# Reshaping an antibody interface with a cupredoxin-like protein

The target was an EfeO-type cupredoxin-like domain-containing protein from Pseudomonadota: MTFPKILAVAFATAVLAGAAQAADLPTFQLEMADGVLKPSRIEVPAGQRIKIEVRNTGRGAVEFESVQLRKEKVLAPGAESFVVIAPLSPGEYKFFDDFHQQAQGVIVAK

The starting binder was an antibody Fv: VH: QVQLVQSGAEVKKPGASVKVSCKASGYTSPTDIIHWVRQAPGQGLEWMGRILLGYGNTKYAPRLQDRVTMTRDTSTSTVYMELSSLRSEDTAVYYCARREDYSMAYWGQGTTVTVSS VL: DVVMTQSPLSLPVTLGQPASISCKSSQSLDDSNGYSTLNWFQQRPGQSPRRLIYWLDDRDSGVPDRFSGSGSGTDFTLKISRVEAEDVGVYYCMQKYGQLFTFGQGTRLEIK

Structure prediction before any mutation:
């Protein structure tokens, strides 16, 4: 019975590709601490899903926020989290710490 | 699913204070944000402020900041809104609401506060 | 302080007809790239408010696709493509500017 092996491989490949794509997204690091962003400029590839890992290394709460990307994430001191961003057209995409609004940054898709 | 259950109706005299509770059940996080919104009879919605459930950071509407205090009890996932120096104009239904995706996604059932002589 | 002004304040509509509710802000709500964060809420008689739309035009879970949001700058619109009986209620726009939130005064939608 050659059918089940071919179908299983095809379905397994599609499922694994989906799960692997989520686990294997291009990943970028952002540190937020008491009104400081490190880095404040994040260069990412256009046209594919990406992940930004966010860490709060400060003493107060922070909020990653981007109106343009429709993302909001509140982080307690010492917390780590992430946002996954849909494929971006080439351009600049602003973000900020809503709890320290002077802390402004940009994601640059190329 | 998150549910918000508020304390019961209150009748108060002018000059008194009222403290309304809002208990969050289901999955909660210390970074959850709870908003308070009130609605006077026949009137629109008025944002009062918000609090982080686990850390207690607050922001109040400027019109109310001198009279409103929000606190929380992290052990019970409960937030409180206290309004002091009550006036007849404070007669309203008081709602708590949980922020998700930028704004108030989940609302409590409301608590009626009546301020009368 | 940002003021949100809705019009009309009362909107009688025939069943099956479209409805449109305007919300205007006293300051531009756009970011530097023209994106806006306006929200819409529905309050049916005797009920708590319910979120309809967030991030300008994202429908909340369970909201029918006959509801749509649009706009930019200071001018925003909620449209109902075909009004149904369950749409009776009061509709509020809401915005965030800084860390402050402000609602419009509400629009009462009724069936003629």
């Amino acid at each position: 019975m050659t059918f089940p092996k071919i179908l299983a491989v095809a379905f397994a490949t599609a499922v694994l590709a989906g799960a692997a794509q989520a686990a294997d997204l291009p990943t970028f690091q952002l540190e937020m601490a008491d009104g400081v962003l490190k880095p404040s400029r994040i260069e990412v590839p256009a046209g594919q899903r990406i992940k930004i890992e966010v860490r709060n290394t400060g003493r107060g709460a922070v909020e990653f926020e981007s109106v343009q990307l429709r993302k909001e994430k509140v982080l307690a001191p010492g917390a780590e989290s992430f946002v996954v961003i849909a494929p971006l057209s080439p351009g600049e995409y602003k973000f900020f710490d809503d709890f320290h609004q002077q802390a402004q940054g940009v994601i640059v898709a190329k | 699913q998150v549910q918000l259950v508020q304390s019961g109706a209150e009748v108060k005299k002018p000059g008194a204070s009222v403290k309304v509770s809002c208990k969050a059940s289901g999955y909660t996080s210390p970074t959850d944000i709870i908003h308070w919104v009130r609605q006077a009879p026949g009137q629109g919605l008025e944002w009062m402020g918000r609090i982080l459930l686990g850390y207690g950071n607050t922001k109040y509407a400027p019109r109310l900041q001198d009279r409103v205090t929000m606190t929380r009890d992290t052990s019970t996932s409960t937030v409180y809104m206290e309004l002091s120096s009550l006036r007849s104009e404070d007669t309203a239904v008081y709602y708590c609401a949980r922020r998700e995706d930028y704004s108030m996604a989940y609302w409590g059932q409301g608590t009626t506060v009546t301020v009368s002589s | 302080d940002v003021v949100m002004t809705q019009s009309p304040l009362s909107l009688p509509v025939t069943l099956g007809q479209p409805a449109s509710i305007s919300c205007k802000s006293s300051q531009s709500l756009d970011d530097s790239n023209g994106y806006s964060t306006l929200n819409w809420f529905q309050q049916r008689p005797g009920q708590s408010p319910r979120r309809l739309i967030y991030w300008l035009d994202d429908r909340d879970s369970g909201v029918p696709d006959r509801f749509s949001g649009s706009g930019s700058g200071t001018d925003f619109t909620l449209k109902i493509s075909r009004v149904e009986a369950e749409d009776v209620g009061v509709y509020y726009c809401m915005q965030k500017y800084g860390q402050l939130f402000t609602f419009g005064q509400g629009t009462r939608l009724e069936i003629k």

Numbering runs sequentially along each chain, following no antibody scheme. Antibody residues are labelled VH or VL; unlabelled residues are the target's.

The site combined an acidic cluster (Glu63, Glu65, Glu72 and Asp98), basic residues such as Arg70 and Lys94, and hydrophobic surface at Val67, Val74, Ala76, Phe96 and Phe99. All structures and binding outcomes here were predicted computationally, and none was measured.

## VH CDR3 and the acidic cluster

The first variant changed VH tyrosine 102 to isoleucine. The tyrosine had lain against Glu65 and Glu72, hydrogen bonding to the former and making a backbone hydrogen bond with the latter. Predicted affinity was much higher, and this became the current lead. In a shifted pose, isoleucine touched both glutamates without those bonds, suggesting that shedding a bulky ring was worth more than keeping them.

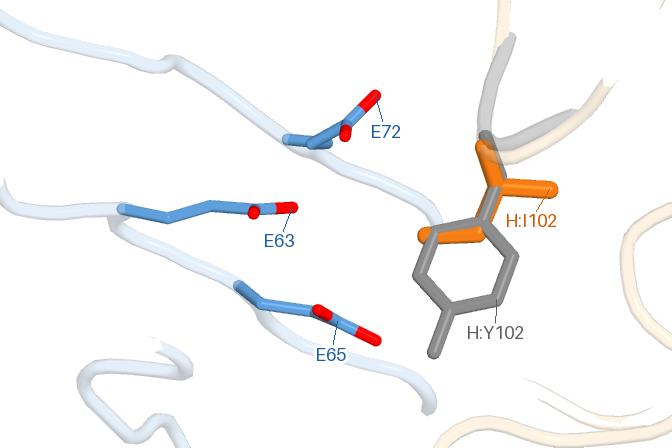
VH tyrosine 102 (gray, overlaid on the new pose) to isoleucine (orange), with the target's Glu63, Glu65 and Glu72 in blue. These views use one predicted model apiece and draw its polar contacts as dashes; some don't hold up in repeat predictions, and the text doesn't count them.

Next came VH aspartate 101 to lysine, at a position that only grazed Glu72. Predicted binding was essentially unchanged, so the mutation was set aside. Lysine also only grazed Glu72, perhaps too marginal a contact for charge reversal to matter.

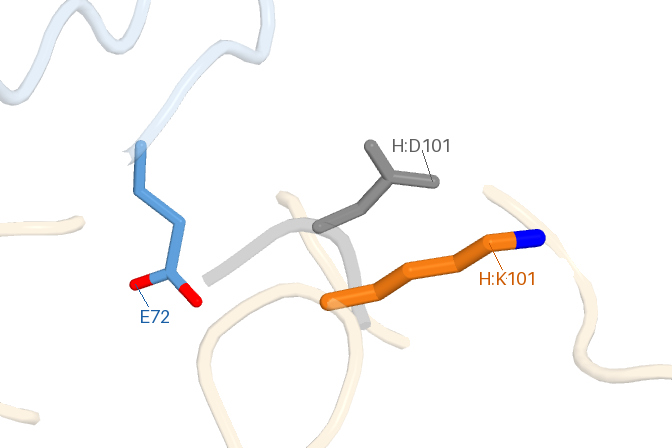
VH aspartate 101 to lysine, beside Glu72.

## The VL loops around Phe96 and Asp98

One variant combined VH tyrosine 27 to tryptophan, VL serine 36 to valine and VL glutamine 99 to arginine. The tyrosine had no stable contact, the serine hydrogen bonded to Glu65, and the glutamine bonded to Glu63 and Asp98 while touching Phe99. The variant ranked lower than the current lead. The pose moved, and arginine lay against Asp98 and Gln101 without a salt bridge. Losing hydrogen bonds at both VL positions may have contributed.

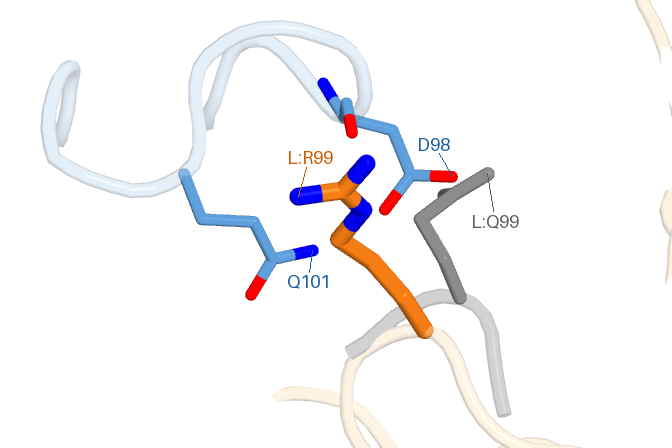
VL glutamine 99 to arginine, with Asp98 and Gln101.

Another changed VH arginine 99 to glutamine, VL aspartate 31 to isoleucine and VL glycine 98 to tyrosine. The arginine had paired with Glu72, the aspartate had paired with Lys94 and touched Val67, and the glycine had a backbone hydrogen bond with Asp98. Predicted binding was stronger, and all three entered the current lead. In a shifted pose, glutamine hydrogen bonded to Glu72 and isoleucine found no lasting partner. Tyrosine rested on Phe96 and Gln101 and bonded to Gln104, a plausible source of the gain, though it was not tested alone.

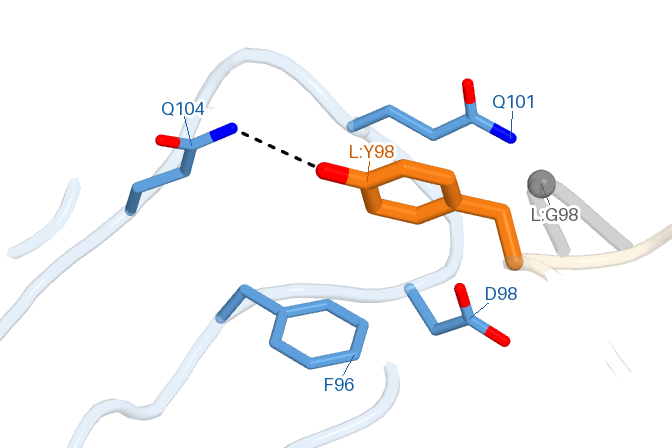
VL glycine 98 to tyrosine, among Phe96, Asp98, Gln101 and Gln104.

The following variant took VL isoleucine 31 to aspartate, VL glycine 34 to arginine and VL tyrosine 98 to glycine. Only the tyrosine had substantial contacts, while VL Gly34 skimmed Val67, Gln68 and Phe96. Predicted affinity was much lower. The arginine and restored glycine scarcely reached the target, and VL Tyr35 lost Gln104, consistent with VL Tyr98 helping to seat this region.

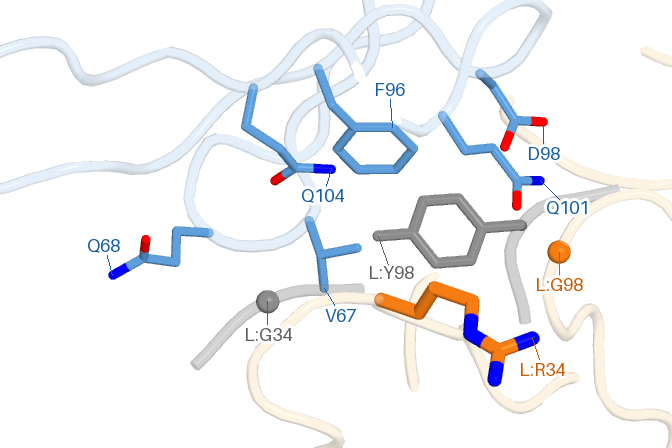
VL tyrosine 98 to glycine and VL glycine 34 to arginine, near Val67, Phe96, Gln101 and Gln104.

VL tyrosine 35 to lysine replaced a ring that lay against Lys94, Phe96 and Gln104 and hydrogen bonded to the last. This was predicted to destabilize the complex greatly. Lysine merely brushed Val67 and Gln104, and two VH hydrogen bonds to Glu72 disappeared. A flexible cation was probably a poor substitute for a broad aromatic surface, especially near Lys94.

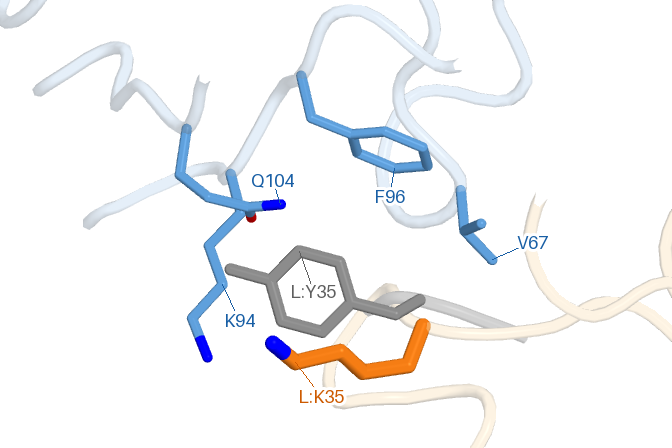
VL tyrosine 35 to lysine, with Val67, Lys94, Phe96 and Gln104.

VH isoleucine 102 to arginine was then combined with VL tyrosine 98 to asparagine and VL glutamine 99 to phenylalanine. The isoleucine had touched Glu65 and Glu72, the tyrosine the Phe96 patch, and the glutamine Glu63, Asp98 and Phe99. Predicted binding was far weaker. Arginine gained a salt bridge to Glu65, but both VL positions lost their hydrogen bonds and asparagine missed Phe96. The new charge pair apparently could not compensate.

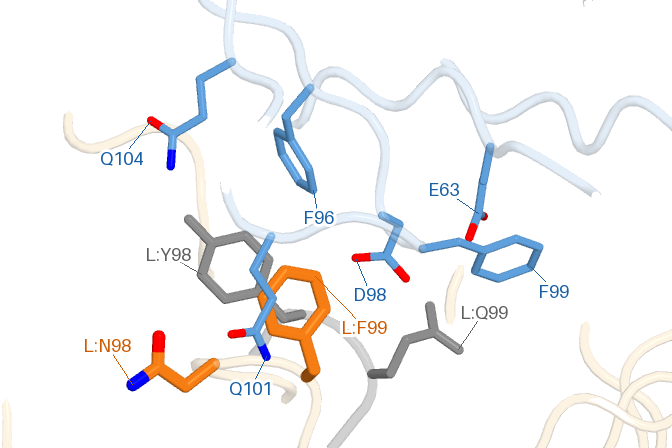
VL glutamine 99 to phenylalanine and VL tyrosine 98 to asparagine, near Glu63, Phe96, Asp98 and Gln101.

## The VH loops from Glu63 to Pro77

VH threonine 31 to valine, VH isoleucine 102 to aspartate and VL tyrosine 35 to methionine came together. The threonine had touched Val74 and Ala76, the isoleucine two glutamates, and the tyrosine Lys94, Phe96 and Gln104. This variant ranked far lower. Valine kept the threonine's contacts, but aspartate sat close to Glu63, Glu65 and Glu72, and methionine made little contact. Charge repulsion and the missing ring were both likely costs.

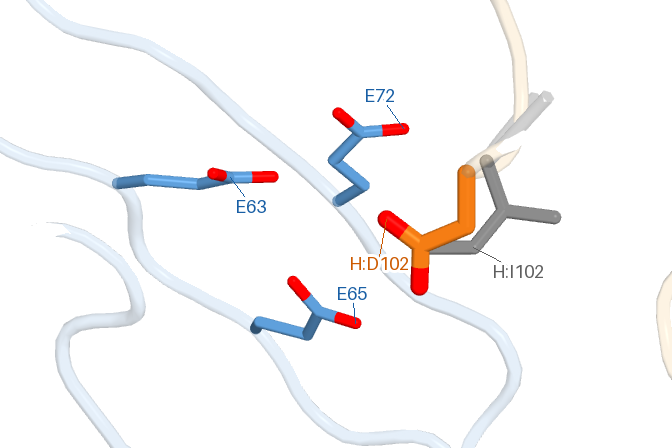
VH isoleucine 102 to aspartate, facing Glu63, Glu65 and Glu72.

VH glutamine 99 to methionine altered a hydrogen-bonding partner of Glu72. Predicted affinity was lower. Methionine only skimmed Glu63 and Glu72, and VL Tyr35 slipped off Lys94 and Phe96. The acidic cluster seemed to prefer a hydrogen bond donor here.

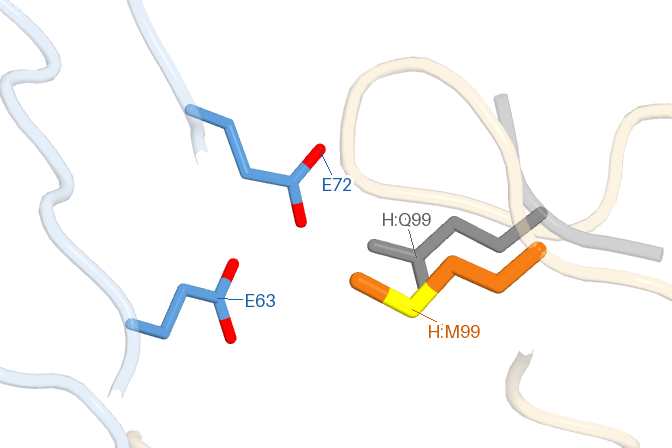
VH glutamine 99 to methionine, with Glu63 and Glu72.

The next variant carried VH threonine 31 to leucine, VH tyrosine 55 to leucine and VL tyrosine 98 to arginine. The threonine had contacted Val74 and Ala76, VH Tyr55 had covered Ala76 and Pro77, and VL Tyr98 had held the Phe96 patch. The set was predicted to impair binding. VH Leu31 added Leu75, but VH Leu55 lost Pro77 and arginine retained only Gln101. Removing two rings may have outweighed the added contact.

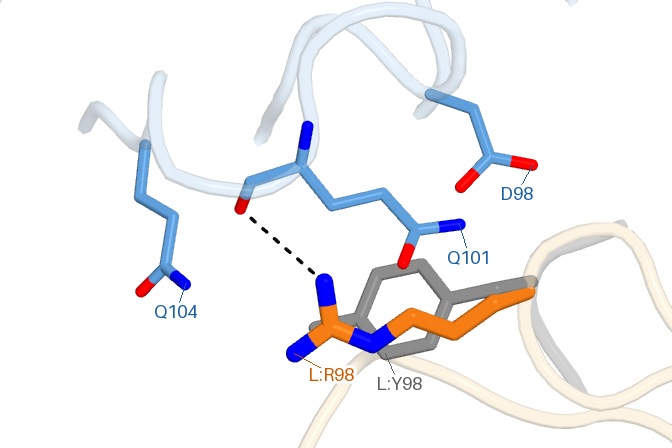
VL tyrosine 98 to arginine, with Asp98, Gln101 and Gln104.

VH glycine 56 to aspartate was tried with VH glutamine 99 to arginine and VH aspartate 101 to lysine. The glycine had no regular partner, the glutamine bonded to Glu72, and VH Asp101 grazed it. Together they were predicted to stabilize the complex, and all joined the current lead. Arginine formed salt bridges with Glu63 and Glu72, the likeliest explanation since the other two made little or no contact, although its effect was not isolated. VL CDR1 also rearranged, bringing VL Asn33 to Gln68 and VL Tyr35 to Val67.

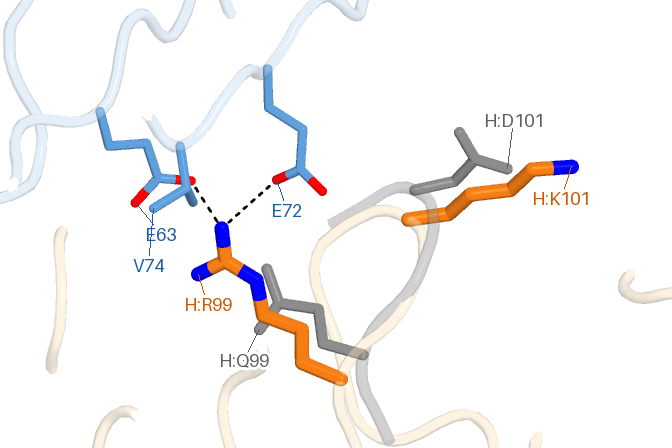
VH glutamine 99 to arginine and VH aspartate 101 to lysine, near Glu63, Glu72 and Val74.

## Around the target's Phe99

VH leucine 52 to isoleucine changed a side chain resting on Phe99. The variant ranked lower. Isoleucine still touched Phe99, so the contacts did not explain the difference.

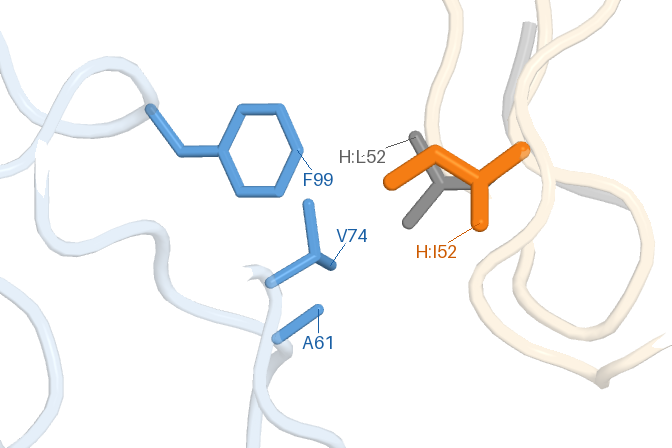
VH leucine 52 to isoleucine, with Ala61, Val74 and Phe99.

VL glutamine 99 to aspartate replaced an amide that bonded to Glu63 and Asp98 and touched Phe99. Predicted affinity was about the same, and the current lead stayed. Aspartate made a backbone hydrogen bond with Asp98 despite their like charges. New packing elsewhere, including VL Ser32 on Val67, may have offset the losses.

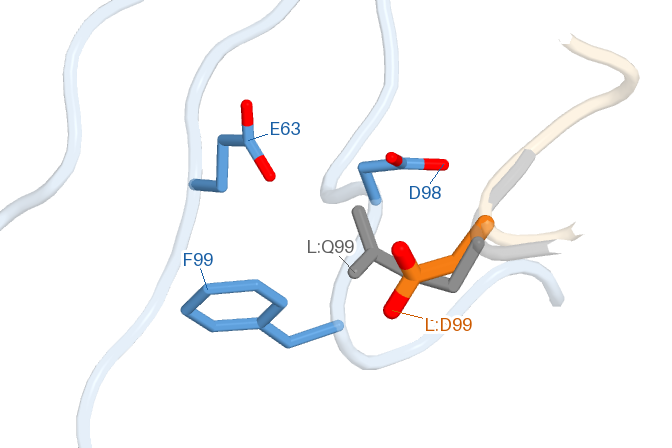
VL glutamine 99 to aspartate, with Glu63, Asp98 and Phe99.

## Across the site from Val67 to Glu72

A further variant changed VH arginine 50 to lysine, VH arginine 99 to lysine and VL tryptophan 55 to leucine. VH Arg50 had brushed Phe99, VH Arg99 had bridged Glu63 and Glu72, and the tryptophan had covered Val67 and Arg70. Predicted binding was much weaker. VH Lys99 kept both salt bridges, whereas leucine lost Val67 and a backbone hydrogen bond with Arg70. That pointed to the missing tryptophan without clearing either lysine.

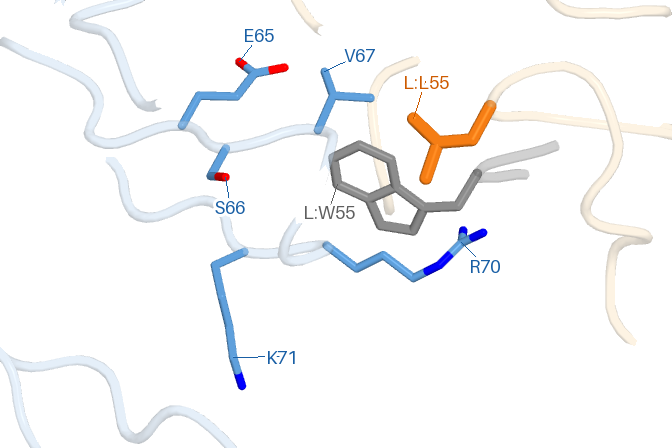
VL tryptophan 55 to leucine, near Val67, Arg70 and Lys71.

VH arginine 99 to asparagine changed that partner of Glu63 and Glu72 alone. It was predicted to impair binding severely. Asparagine hardly reached Glu72 and both salt bridges vanished, suggesting that length and positive charge mattered here.

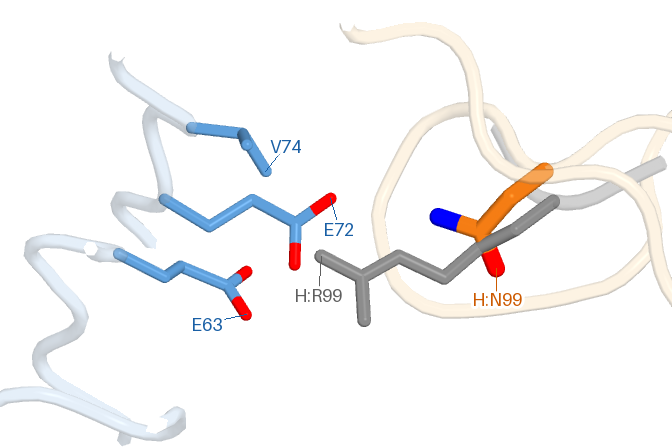
VH arginine 99 to asparagine, with Glu63, Glu72 and Val74.

VH leucine 52 to glycine accompanied VL tyrosine 35 to phenylalanine and VL serine 36 to valine. The leucine had rested on Phe99 and the tyrosine on Val67 and Gln68, while the serine grazed Val67. The combination ranked lower. Glycine lost Phe99, phenylalanine moved to Lys94, Phe96 and Gln104, and VL Asn33 lost its bonds to Gln68 and Glu92. Either the lost packing or the loop rearrangement could have been responsible.

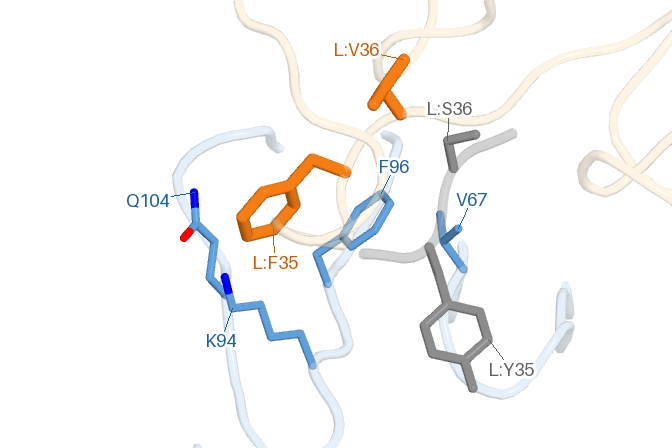
VL tyrosine 35 to phenylalanine and VL serine 36 to valine, with Val67, Lys94, Phe96 and Gln104.

VH isoleucine 102 to serine altered a residue whose only contact by then was a backbone hydrogen bond with Glu72. Predicted binding was comparable, and the current lead was retained. Serine preserved that bond, supporting the idea that this position benefited more from modest size than from hydrophobicity.

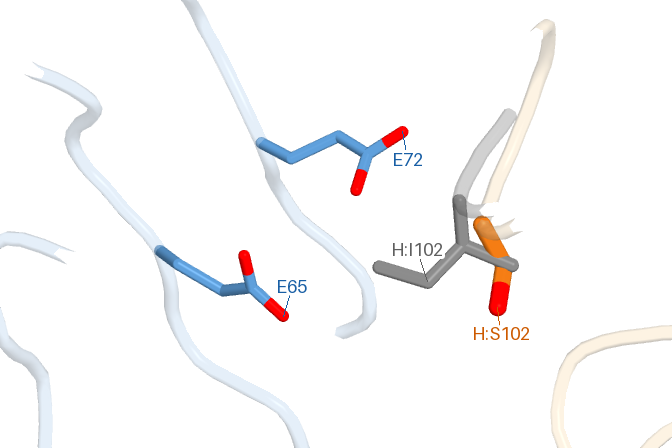
VH isoleucine 102 to serine, beside Glu65 and Glu72.

## The whole interface

The best design overall ranked far higher than the start, differing at VH Asp56, VH Lys101, VH Ile102, VL Ile31 and VL Tyr98.

Its sequence was: VH: QVQLVQSGAEVKKPGASVKVSCKASGYTSPTDIIHWVRQAPGQGLEWMGRILLGYDNTKYAPRLQDRVTMTRDTSTSTVYMELSSLRSEDTAVYYCARREKISMAYWGQGTTVTVSS VL: DVVMTQSPLSLPVTLGQPASISCKSSQSLDISNGYSTLNWFQQRPGQSPRRLIYWLDDRDSGVPDRFSGSGSGTDFTLKISRVEAEDVGVYYCMQKYYQLFTFGQGTRLEIK

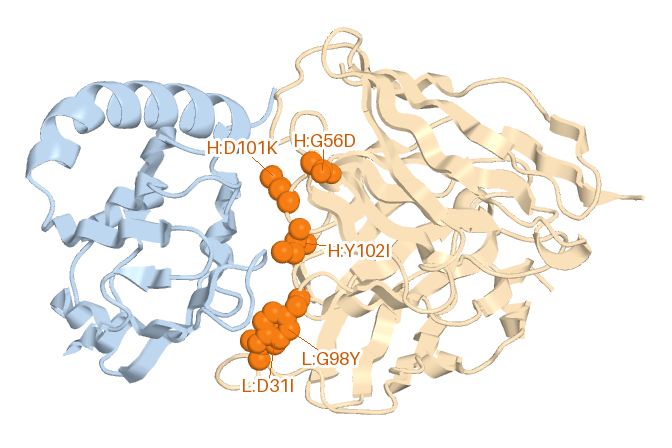
The final complex, with the target pale blue, the binder pale orange and side chains that differ from the start as orange spheres.

The predictions favored complementary charges: VH Arg99 against Glu63 and Glu72, VL Lys96 against Glu65 and Asp98, and VL Asp57 and VL Asp58 against Arg70, though only the first was varied. At VH position 102, isoleucine or serine suited the acidic cluster.

Around these charges, they favored aromatic and hydrophobic packing: VL Tyr98 on Phe96 with a hydrogen bond to Gln104, VL Tyr35 and VL Trp55 around Val67, VH Tyr55 on Ala76 and Pro77, and VH Leu52 on Phe99.

Single mutations argued against tyrosine at VH 102, short or nonpolar residues at VH 99, lysine at VL 35 and isoleucine at VH 52. Combined mutations suggested, less firmly, avoiding an acid at VH 102 and keeping the rings at VL 55 and VL 98.